# Variants of a minibinder against a MaoC domain protein dehydratase

The target was the MaoC domain protein dehydratase from Tissierellia.

Target sequence, possibly one domain of the protein: MFFEDYRIGQVFDEEIEDVIFSEEEIIEASEKYDPRDIHVDKEAARKSRFGELIAPGAYANLVLWAAWVRTGIDRDGVIAGTRILSCKWLRPVLANTRYRVKVEIVGKKRREGRNDGLVDFKMTAENPKGEIVTEYTAQALVRSKDGI

Starting minibinder, 94 residues: GEKEFEELVNSEKWKKYGFSEELKNELKEGMEELKKIDDKKELLKKWKALDRKIDKVYKDINGTENYDEKYKLVEGIDVGVTRFYKELFERIKN

The predicted pose of the binder on its target:
């Protein structure tokens, strides 16, 4: 999709594959990128305030965002990410739990004198209870299909 | 996977927590339909429909007796179905 194709309030849901994390995936990624006891050691996590192994927030967001990227919807238009506008880790991301990923278009701004614009993609992930665990709004530079 | 799903829906826990044979058969039918699909987009669409049924089961157990035990059983079913879908998806060629 090109800049003009996006509509504020447009939601992508059915196109996006749900995500499950395994304990092994969480531990492997955490040992490389966020080796806190609550992310790498199940016994330490069990004794923590979380009561079980949890994924690092940033790692979880990368995996969830990849489900959006794999749709290919933004493939032809997206030039590059410019900002993270908001990131909220509202609930722990758990192993062996299916997360439903949605992306909403929450902003667009044409750049004056350019053949592109800024588009704001708000990603949410929900557990099976319908509770949002992460909210992540990324801004990207997107090619215009039409002239200024 | 499929084996994990079959073990759970045929378990004593399935009956103990009041899950129906109708639900078991509906989920089994959904999984059998997935096996027949040779297109990744259609497989995703049909799996999402099956997920919606599982989402309803999560909602239906909310606030009921033995919620924690029921949730663990439904979670195991959900993982089993999802891993089965992923195995099928990986076998389909572009």
């Amino acid at each position: 999709m090109f800049f003009e194709d996006y509509r504020i309030g447009q939601v992508f849901d059915e196109e996006i594959e749900d995500v499950i994390f395994s304990e092994e995936e969480i531990i492997e990624a955490s040992e490389k990128y966020d080796p806190r006891d609550i992310h790498v050691d199940k016994e330490a996590a069990r004794k923590s305030r979380f009561g079980e192994l949890i994924a690092p927030g940033a790692y979880a967001n990368l995996v969830l965002w990849a489900a959006w990227v794999r749709t290919g919807i933004d493939r032809d238009g997206v030039i590059a990410g410019t900002r993270i506008l908001s990131c909220k880790w509202l609930r722990p991301v758990l192993a062996n739990t299916r997360y439903r990923v949605k992306v909403e278009i929450v902003g667009k701004k044409r750049r004056e004198g350019r053949n592109d614009g800024l588009v704001d993609f708000k990603m949410t992930a929900e557990n099976p209870k319908g509770e949002i665990v992460t909210e992540y709004t990324a801004q990207a530079l997107v090619r215009s299909k039409d002239g200024i | 996977g499929e084996k994990e799903f079959e073990e759970l829906v045929n378990s004593e826990k399935w009956k103990k927590y009041g899950f129906s044979e109708e639900l078991k058969n509906e989920l089994k039918e959904g999984m059998e339909e997935l096996k027949k699909i040779d297109d990744k987009k259609e497989l995703l669409k049909k799996w999402k429909a099956l997920d919606r049924k599982i989402d309803k089961v999560y909602k239906d157990i909310n606030g009921t007796e033995n919620y924690d035990e029921k949730y663990k059983l439904v979670e195991g079913i959900d993982v089993g179905v999802t891993r089965f879908y992923k195995e099928l998806f990986e076998r389909i060629k572009n």

All structures and binding outcomes described here were computed, not measured.

## L44A/R52S

The double swap L44A/R52S was predicted to bind far worse than the starting design, which remained the parent. In the parent, Leu44 rested against target Glu17, and Arg52 formed a salt bridge with target Glu14 while lying near the like-charged target Arg100. The variant could not be placed reliably on the target. Both shorter side chains may have given up useful contacts, but their effects could not be separated.

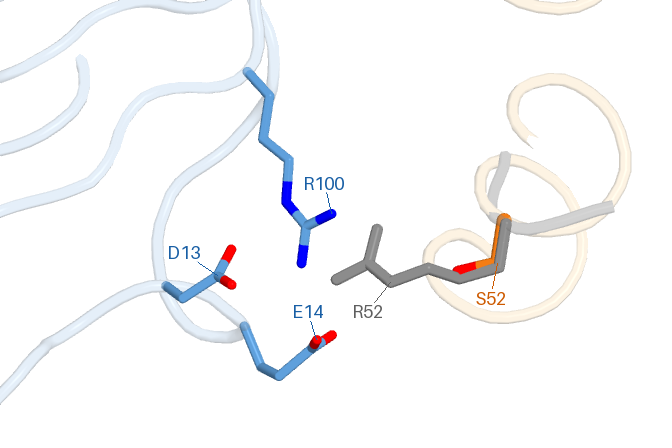
R52S overlaid on the parent's pose, with the old side chain in gray, the new one in orange and target Asp13, Glu14 and Arg100 in blue. In every panel, a dashed line is a polar contact in that particular model; the text counts only contacts that most of the models share.

## Y85F

Y85F underperformed the parent by a wide margin in silico and was dropped. Binder Tyr85 had both lain against target Glu17 and hydrogen-bonded to it, whereas the variant had no dependable binding geometry. Phenylalanine lacks only the hydroxyl, which suggested that the hydrogen bond mattered.

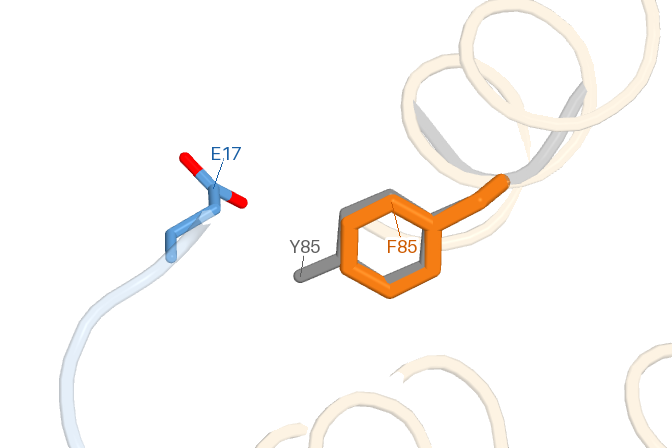
Y85F overlaid on the parent's pose, beside target Glu17.

## R52K/K86R

With R52K/K86R, predicted binding was much worse, and the parent stood. Binder Arg52 and Lys86 had made salt bridges with target Glu14 and Glu17, respectively. Both swaps preserved positive charge, yet the modelled complex became uncertain, leaving no new contacts to interpret.

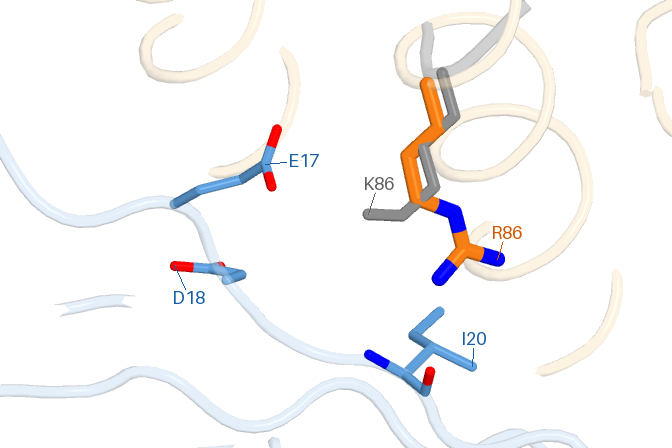
K86R superimposed on the parent's pose, with target Glu17, Asp18 and Ile20.

## R52K

R52K alone was also predicted to bind far worse and was not kept. Lysine is shorter than arginine and offers fewer hydrogen-bond donors, so it may have held target Glu14 less well in this particular parent. Without a trustworthy placement of the variant, that remained a guess.

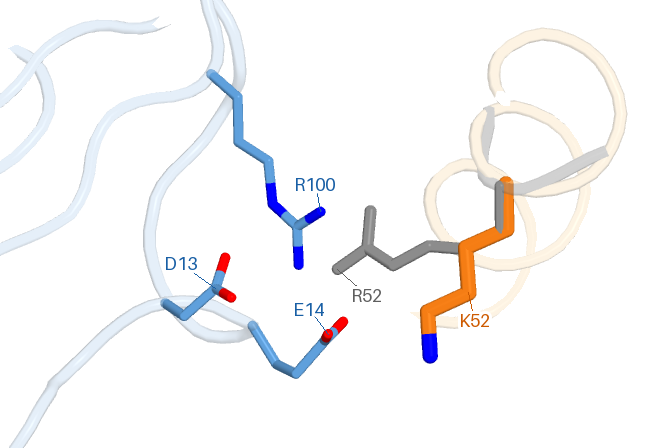
R52K laid onto the parent's pose, near target Asp13, Glu14 and Arg100.

## E12D/K86M

E12D/K86M underperformed heavily in silico, leaving the parent unchanged. Binder Glu12, in helix 2, had no persistent contact with the target, while Lys86, in helix 5, paired with target Glu17. No reliable complex emerged for the variant. Loss of the lysine's charge was the likelier cause, although neither swap was tested alone.

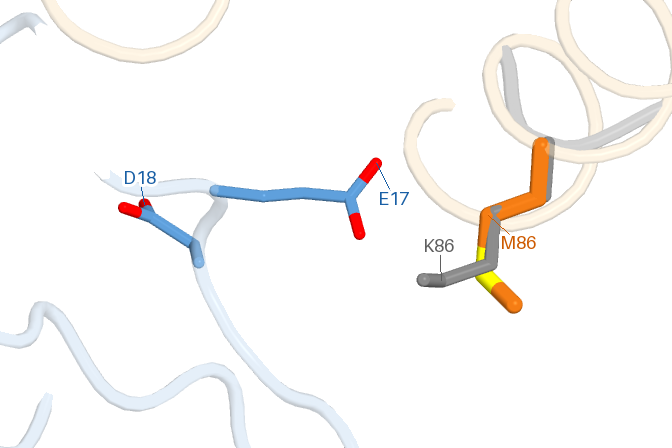
K86M overlaid on the parent's pose, with target Glu17 and Asp18.

## D51S

D51S was predicted to bind far better and became the new parent. Binder Asp51, in helix 4, had formed a salt bridge with target Arg98 but also sat close to the negative charge of target Asp18. The small, neutral serine only grazed those two residues. Elsewhere, binder Trp47 gained contact with target Arg98, and binder Phe89 with target Glu17. Relieving the repulsion was apparently worth more than keeping the salt bridge.

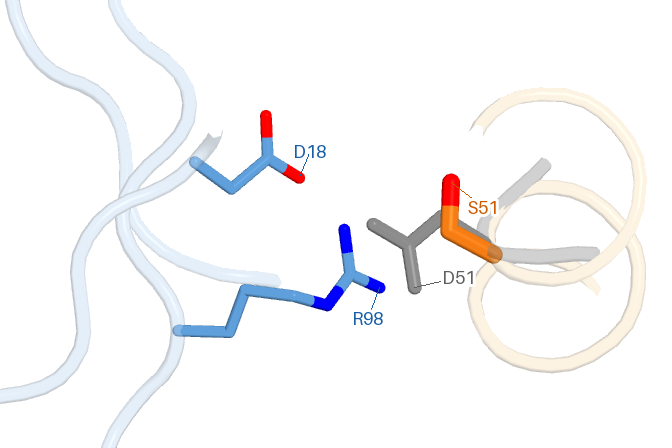
D51S with target Asp18 and Arg98.

## Y58F/E75N

The pair Y58F/E75N outperformed the parent in silico, and both swaps were carried forward. Binder Phe58 lay against target Pro128, as the tyrosine had. Binder Glu75 had touched target Asn96 and hydrogen-bonded to target Thr97, while Asn75 bonded to the backbone of that Asn96. Binder Lys48 also gained a hydrogen bond to the backbone of target Asp13. These backbone bonds may have helped, but this variant alone could not assign credit to either swap.

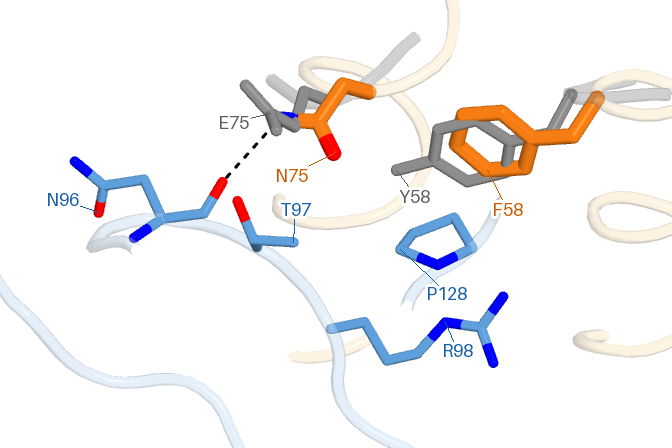
E75N and Y58F with target Asn96, Thr97, Arg98 and Pro128.

## K48V

Predicted binding was worse with K48V, which was set aside. Binder Lys48 had hydrogen-bonded to the target backbone at Asp13 and Ile16 and formed a salt bridge with target Asp18. Valine retained only the packing against target Glu14, and binder Arg52 switched its salt bridge from target Glu14 to Asp18. The lysine's polar contacts seemed to outweigh any cost of lying near the positive target Arg100.

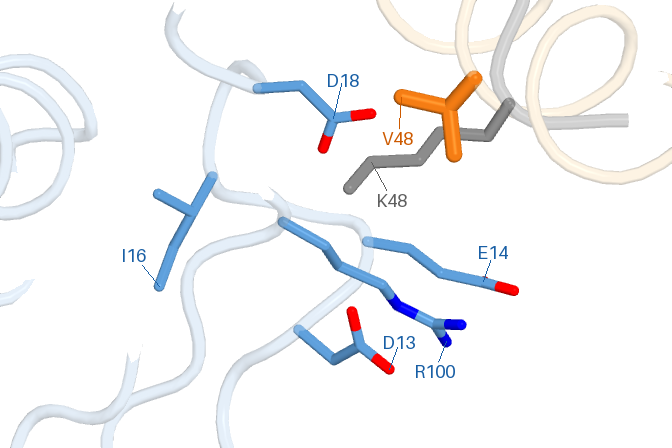
K48V among target Asp13, Glu14, Ile16, Asp18 and Arg100.

## V79T

V79T performed about the same as the parent in silico, so valine stayed. Threonine, similar in shape, preserved the contacts with target Ile20 and Asn96 and added a hydrogen bond to the latter's backbone. Binder Arg83 gained a bond to the backbone of target Phe21, while binder Trp47 lost contact with target Asp18. The new hydrogen bonds may have done little more than replace bonds to water.

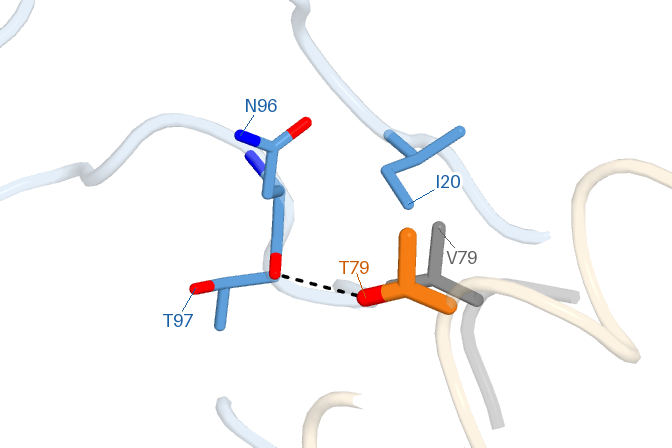
V79T beside target Ile20, Asn96 and Thr97.

## W47Y

The W47Y variant was predicted to bind better and took over as parent. Binder Trp47 had leaned on target Asp18 and Arg98. Tyrosine gave up the arginine contact but stayed against Asp18 and hydrogen-bonded to it, a plausible source of the gain because its hydroxyl is a good donor to a carboxylate. In addition, binder Arg52 was no longer close to the like-charged target Arg100, and binder Lys48 lost its packing against target Glu14.

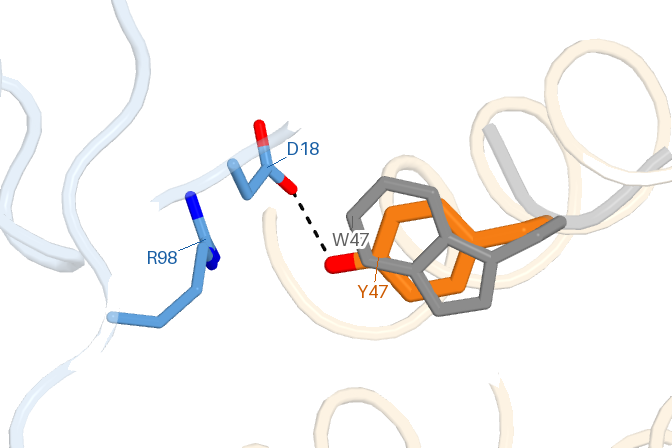
W47Y with target Asp18 and Arg98.

## F58Y

The reversal F58Y left predicted binding essentially unchanged, and the parent kept Phe58. Either ring sat against target Pro128, and binder Lys48 regained contact with target Glu14 in the variant. The indifference to the hydroxyl suggested that E75N had been the useful half of the earlier Y58F/E75N pair.

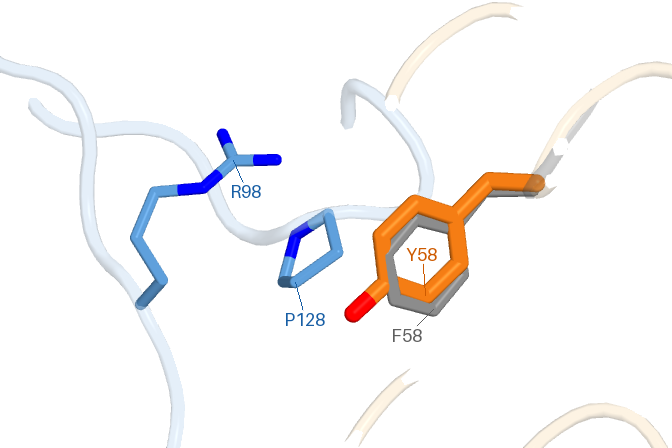
F58Y near target Arg98 and Pro128.

## V79M

V79M roughly matched the parent in silico and was not adopted. The longer methionine reached target Thr97 and Arg98 in addition to valine's partners, Ile20 and Asn96, while binder Arg83 lost its contact with target Ile20. As with threonine at this position, extra contacts brought no clear benefit.

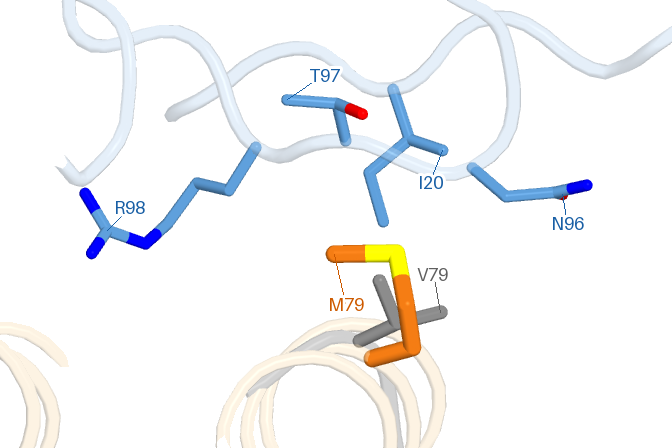
V79M with target Ile20, Asn96, Thr97 and Arg98.

## F89M

F89M was predicted to bind about as well as the parent, which was retained. The ring of binder Phe89, late in helix 5, had rested on target Glu17, whereas methionine hardly reached it. That contact therefore appeared to contribute little.

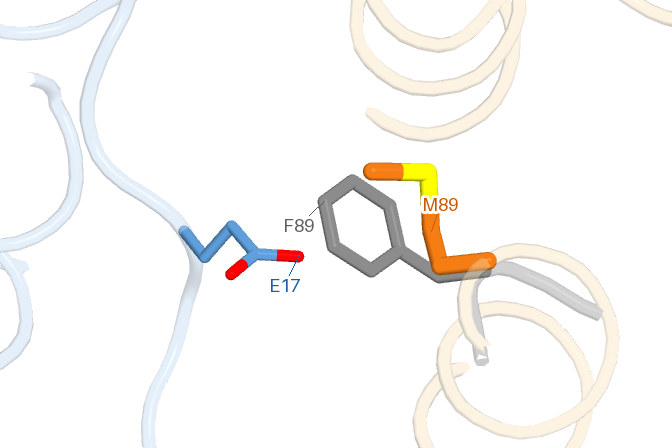
F89M beside target Glu17.

## K48L/Y71Q

In silico, K48L/Y71Q greatly underperformed the parent and was discarded. Like valine before it, binder Leu48 touched target Glu14 but could not replace the lysine's backbone hydrogen bonds or its salt bridge to target Asp18. Binder Tyr71 had lain along target Lys129, while glutamine found no lasting partner. The drop was larger than for K48V, hinting that the ring mattered too, but Y71Q was not isolated.

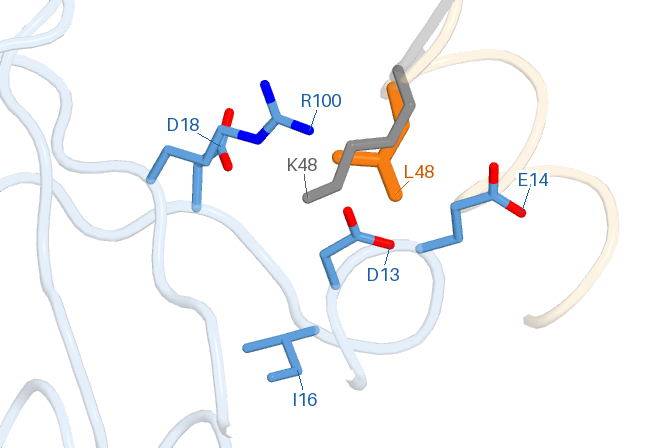
K48L among target Asp13, Glu14, Ile16, Asp18 and Arg100.

## S51D

Restoring aspartate with S51D made predicted binding worse, so serine stayed. In this parent, Ser51 hydrogen-bonded to target Arg100. Aspartate formed salt bridges with both target Arg98 and Arg100, but again brought a negative charge next to target Asp18. Repulsion, perhaps together with the cost of stripping water from a carboxylate, seemed to outweigh those bridges.

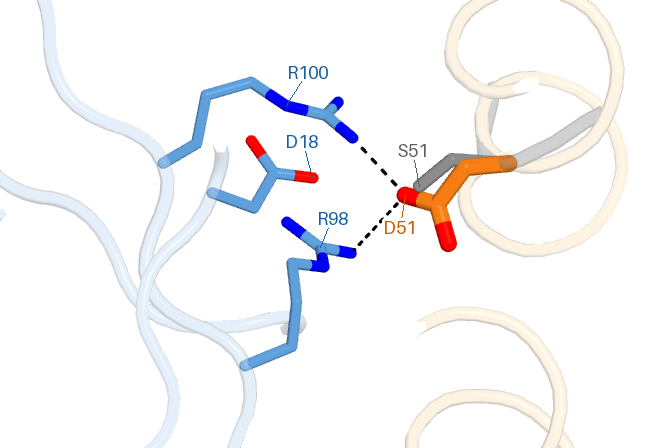
S51D with target Asp18, Arg98 and Arg100.

## S51D/Y71W

S51D/Y71W underperformed in silico, and neither swap was kept. Binder Asp51 again bridged to target Arg98 and Arg100 while sitting near target Asp18. Binder Trp71 lay against target Lys129, as tyrosine had. The loss resembled that from S51D alone, suggesting that the larger ring made little difference.

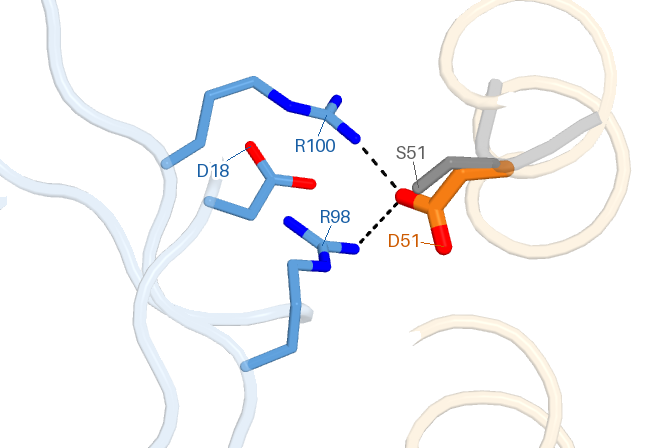
S51D in the double variant, with target Asp18, Arg98 and Arg100.

## L44V/D78N

L44V/D78N was predicted to bind much worse, and the parent was kept. Binder Leu44 had covered target Glu15 and Glu17, whereas valine merely brushed target Glu14. Neutral Asn78 lost the aspartate's salt bridge to target Arg98 and only skimmed that residue and target Pro128. Binder Ser51 gained a hydrogen bond to target Arg98, but binder Lys48 lost its bond to the target's Asp13 backbone, and binder Phe89 left target Glu17. Either swap, or both, could have caused the decline.

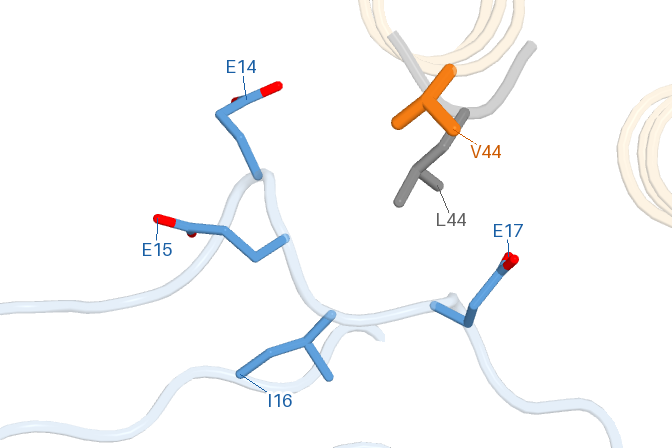
L44V with target Glu14, Glu15, Ile16 and Glu17.

## R52K on the current parent

This time R52K was level with the parent in silico, and arginine was retained. Binder Lys52 made the same salt bridge to target Glu14. The swap had been very costly in the starting design, so the intervening changes may have made the interface more tolerant, although the contacts did not show how.

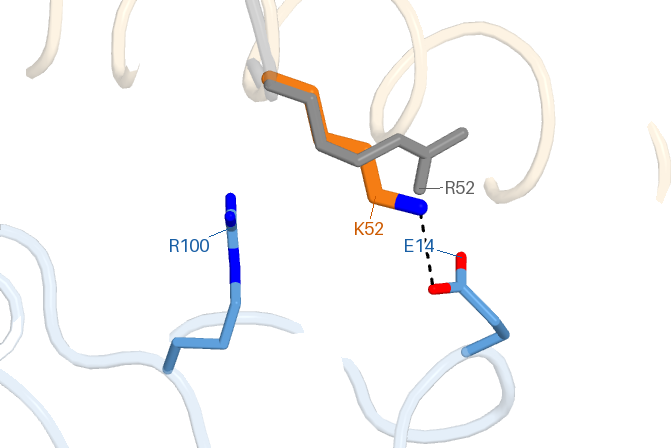
R52K with target Glu14 and Arg100.

## Final design and target preferences

The best design overall carried W47Y/D51S/Y58F/E75N. It was predicted to bind far better than the start, through a confidently modelled interface on binder helices 4 and 5.

Final sequence: GEKEFEELVNSEKWKKYGFSEELKNELKEGMEELKKIDDKKELLKKYKALSRKIDKVFKDINGTENYDEKYKLVNGIDVGVTRFYKELFERIKN

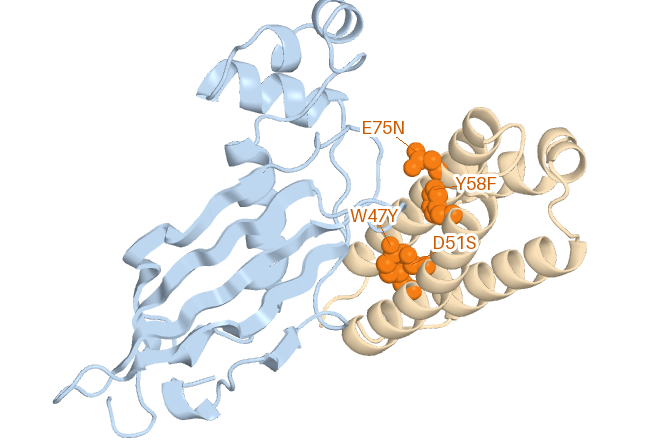
The whole final complex, with the target in pale blue, the binder in pale orange and the side chains that differ from the start as orange spheres.

The target site consisted mostly of loops, with an acidic stretch from Asp13 to Asp18 lying beside the basic Arg98 and Arg100. Facing the acidic stretch, the predictions favored hydrogen-bond donors and positive charges on the binder: Tyr47 for target Asp18, Tyr85 for target Glu17, and Lys48 for both Asp18 and the loop's backbone. Arginine was the safer choice at binder position 52, opposite target Glu14, since lysine served only in the later parent.

Where the acidic and basic patches met, the predictions favored a small, neutral serine at binder position 51. The target's arginines were instead paired with binder Asp55, which was never varied, and Asp78. Keeping binder Leu44, Asp78 and Lys86 looked prudent, though that evidence came only from double swaps. Binder Asn75 appeared to suit the backbone of target Asn96, and aromatic rings at binder positions 58 and 71 covered target Pro128 and Lys129, with little apparent preference among the rings tried. Binder positions 79 and 89 tolerated the swaps tested.

The predictions disfavored an aspartate at binder position 51, an aliphatic side chain at 48 and removal of the hydroxyl at 85. Added contacts alone were a poor guide, since even extra salt bridges came with worse predicted binding when the same side chain sat beside a like charge.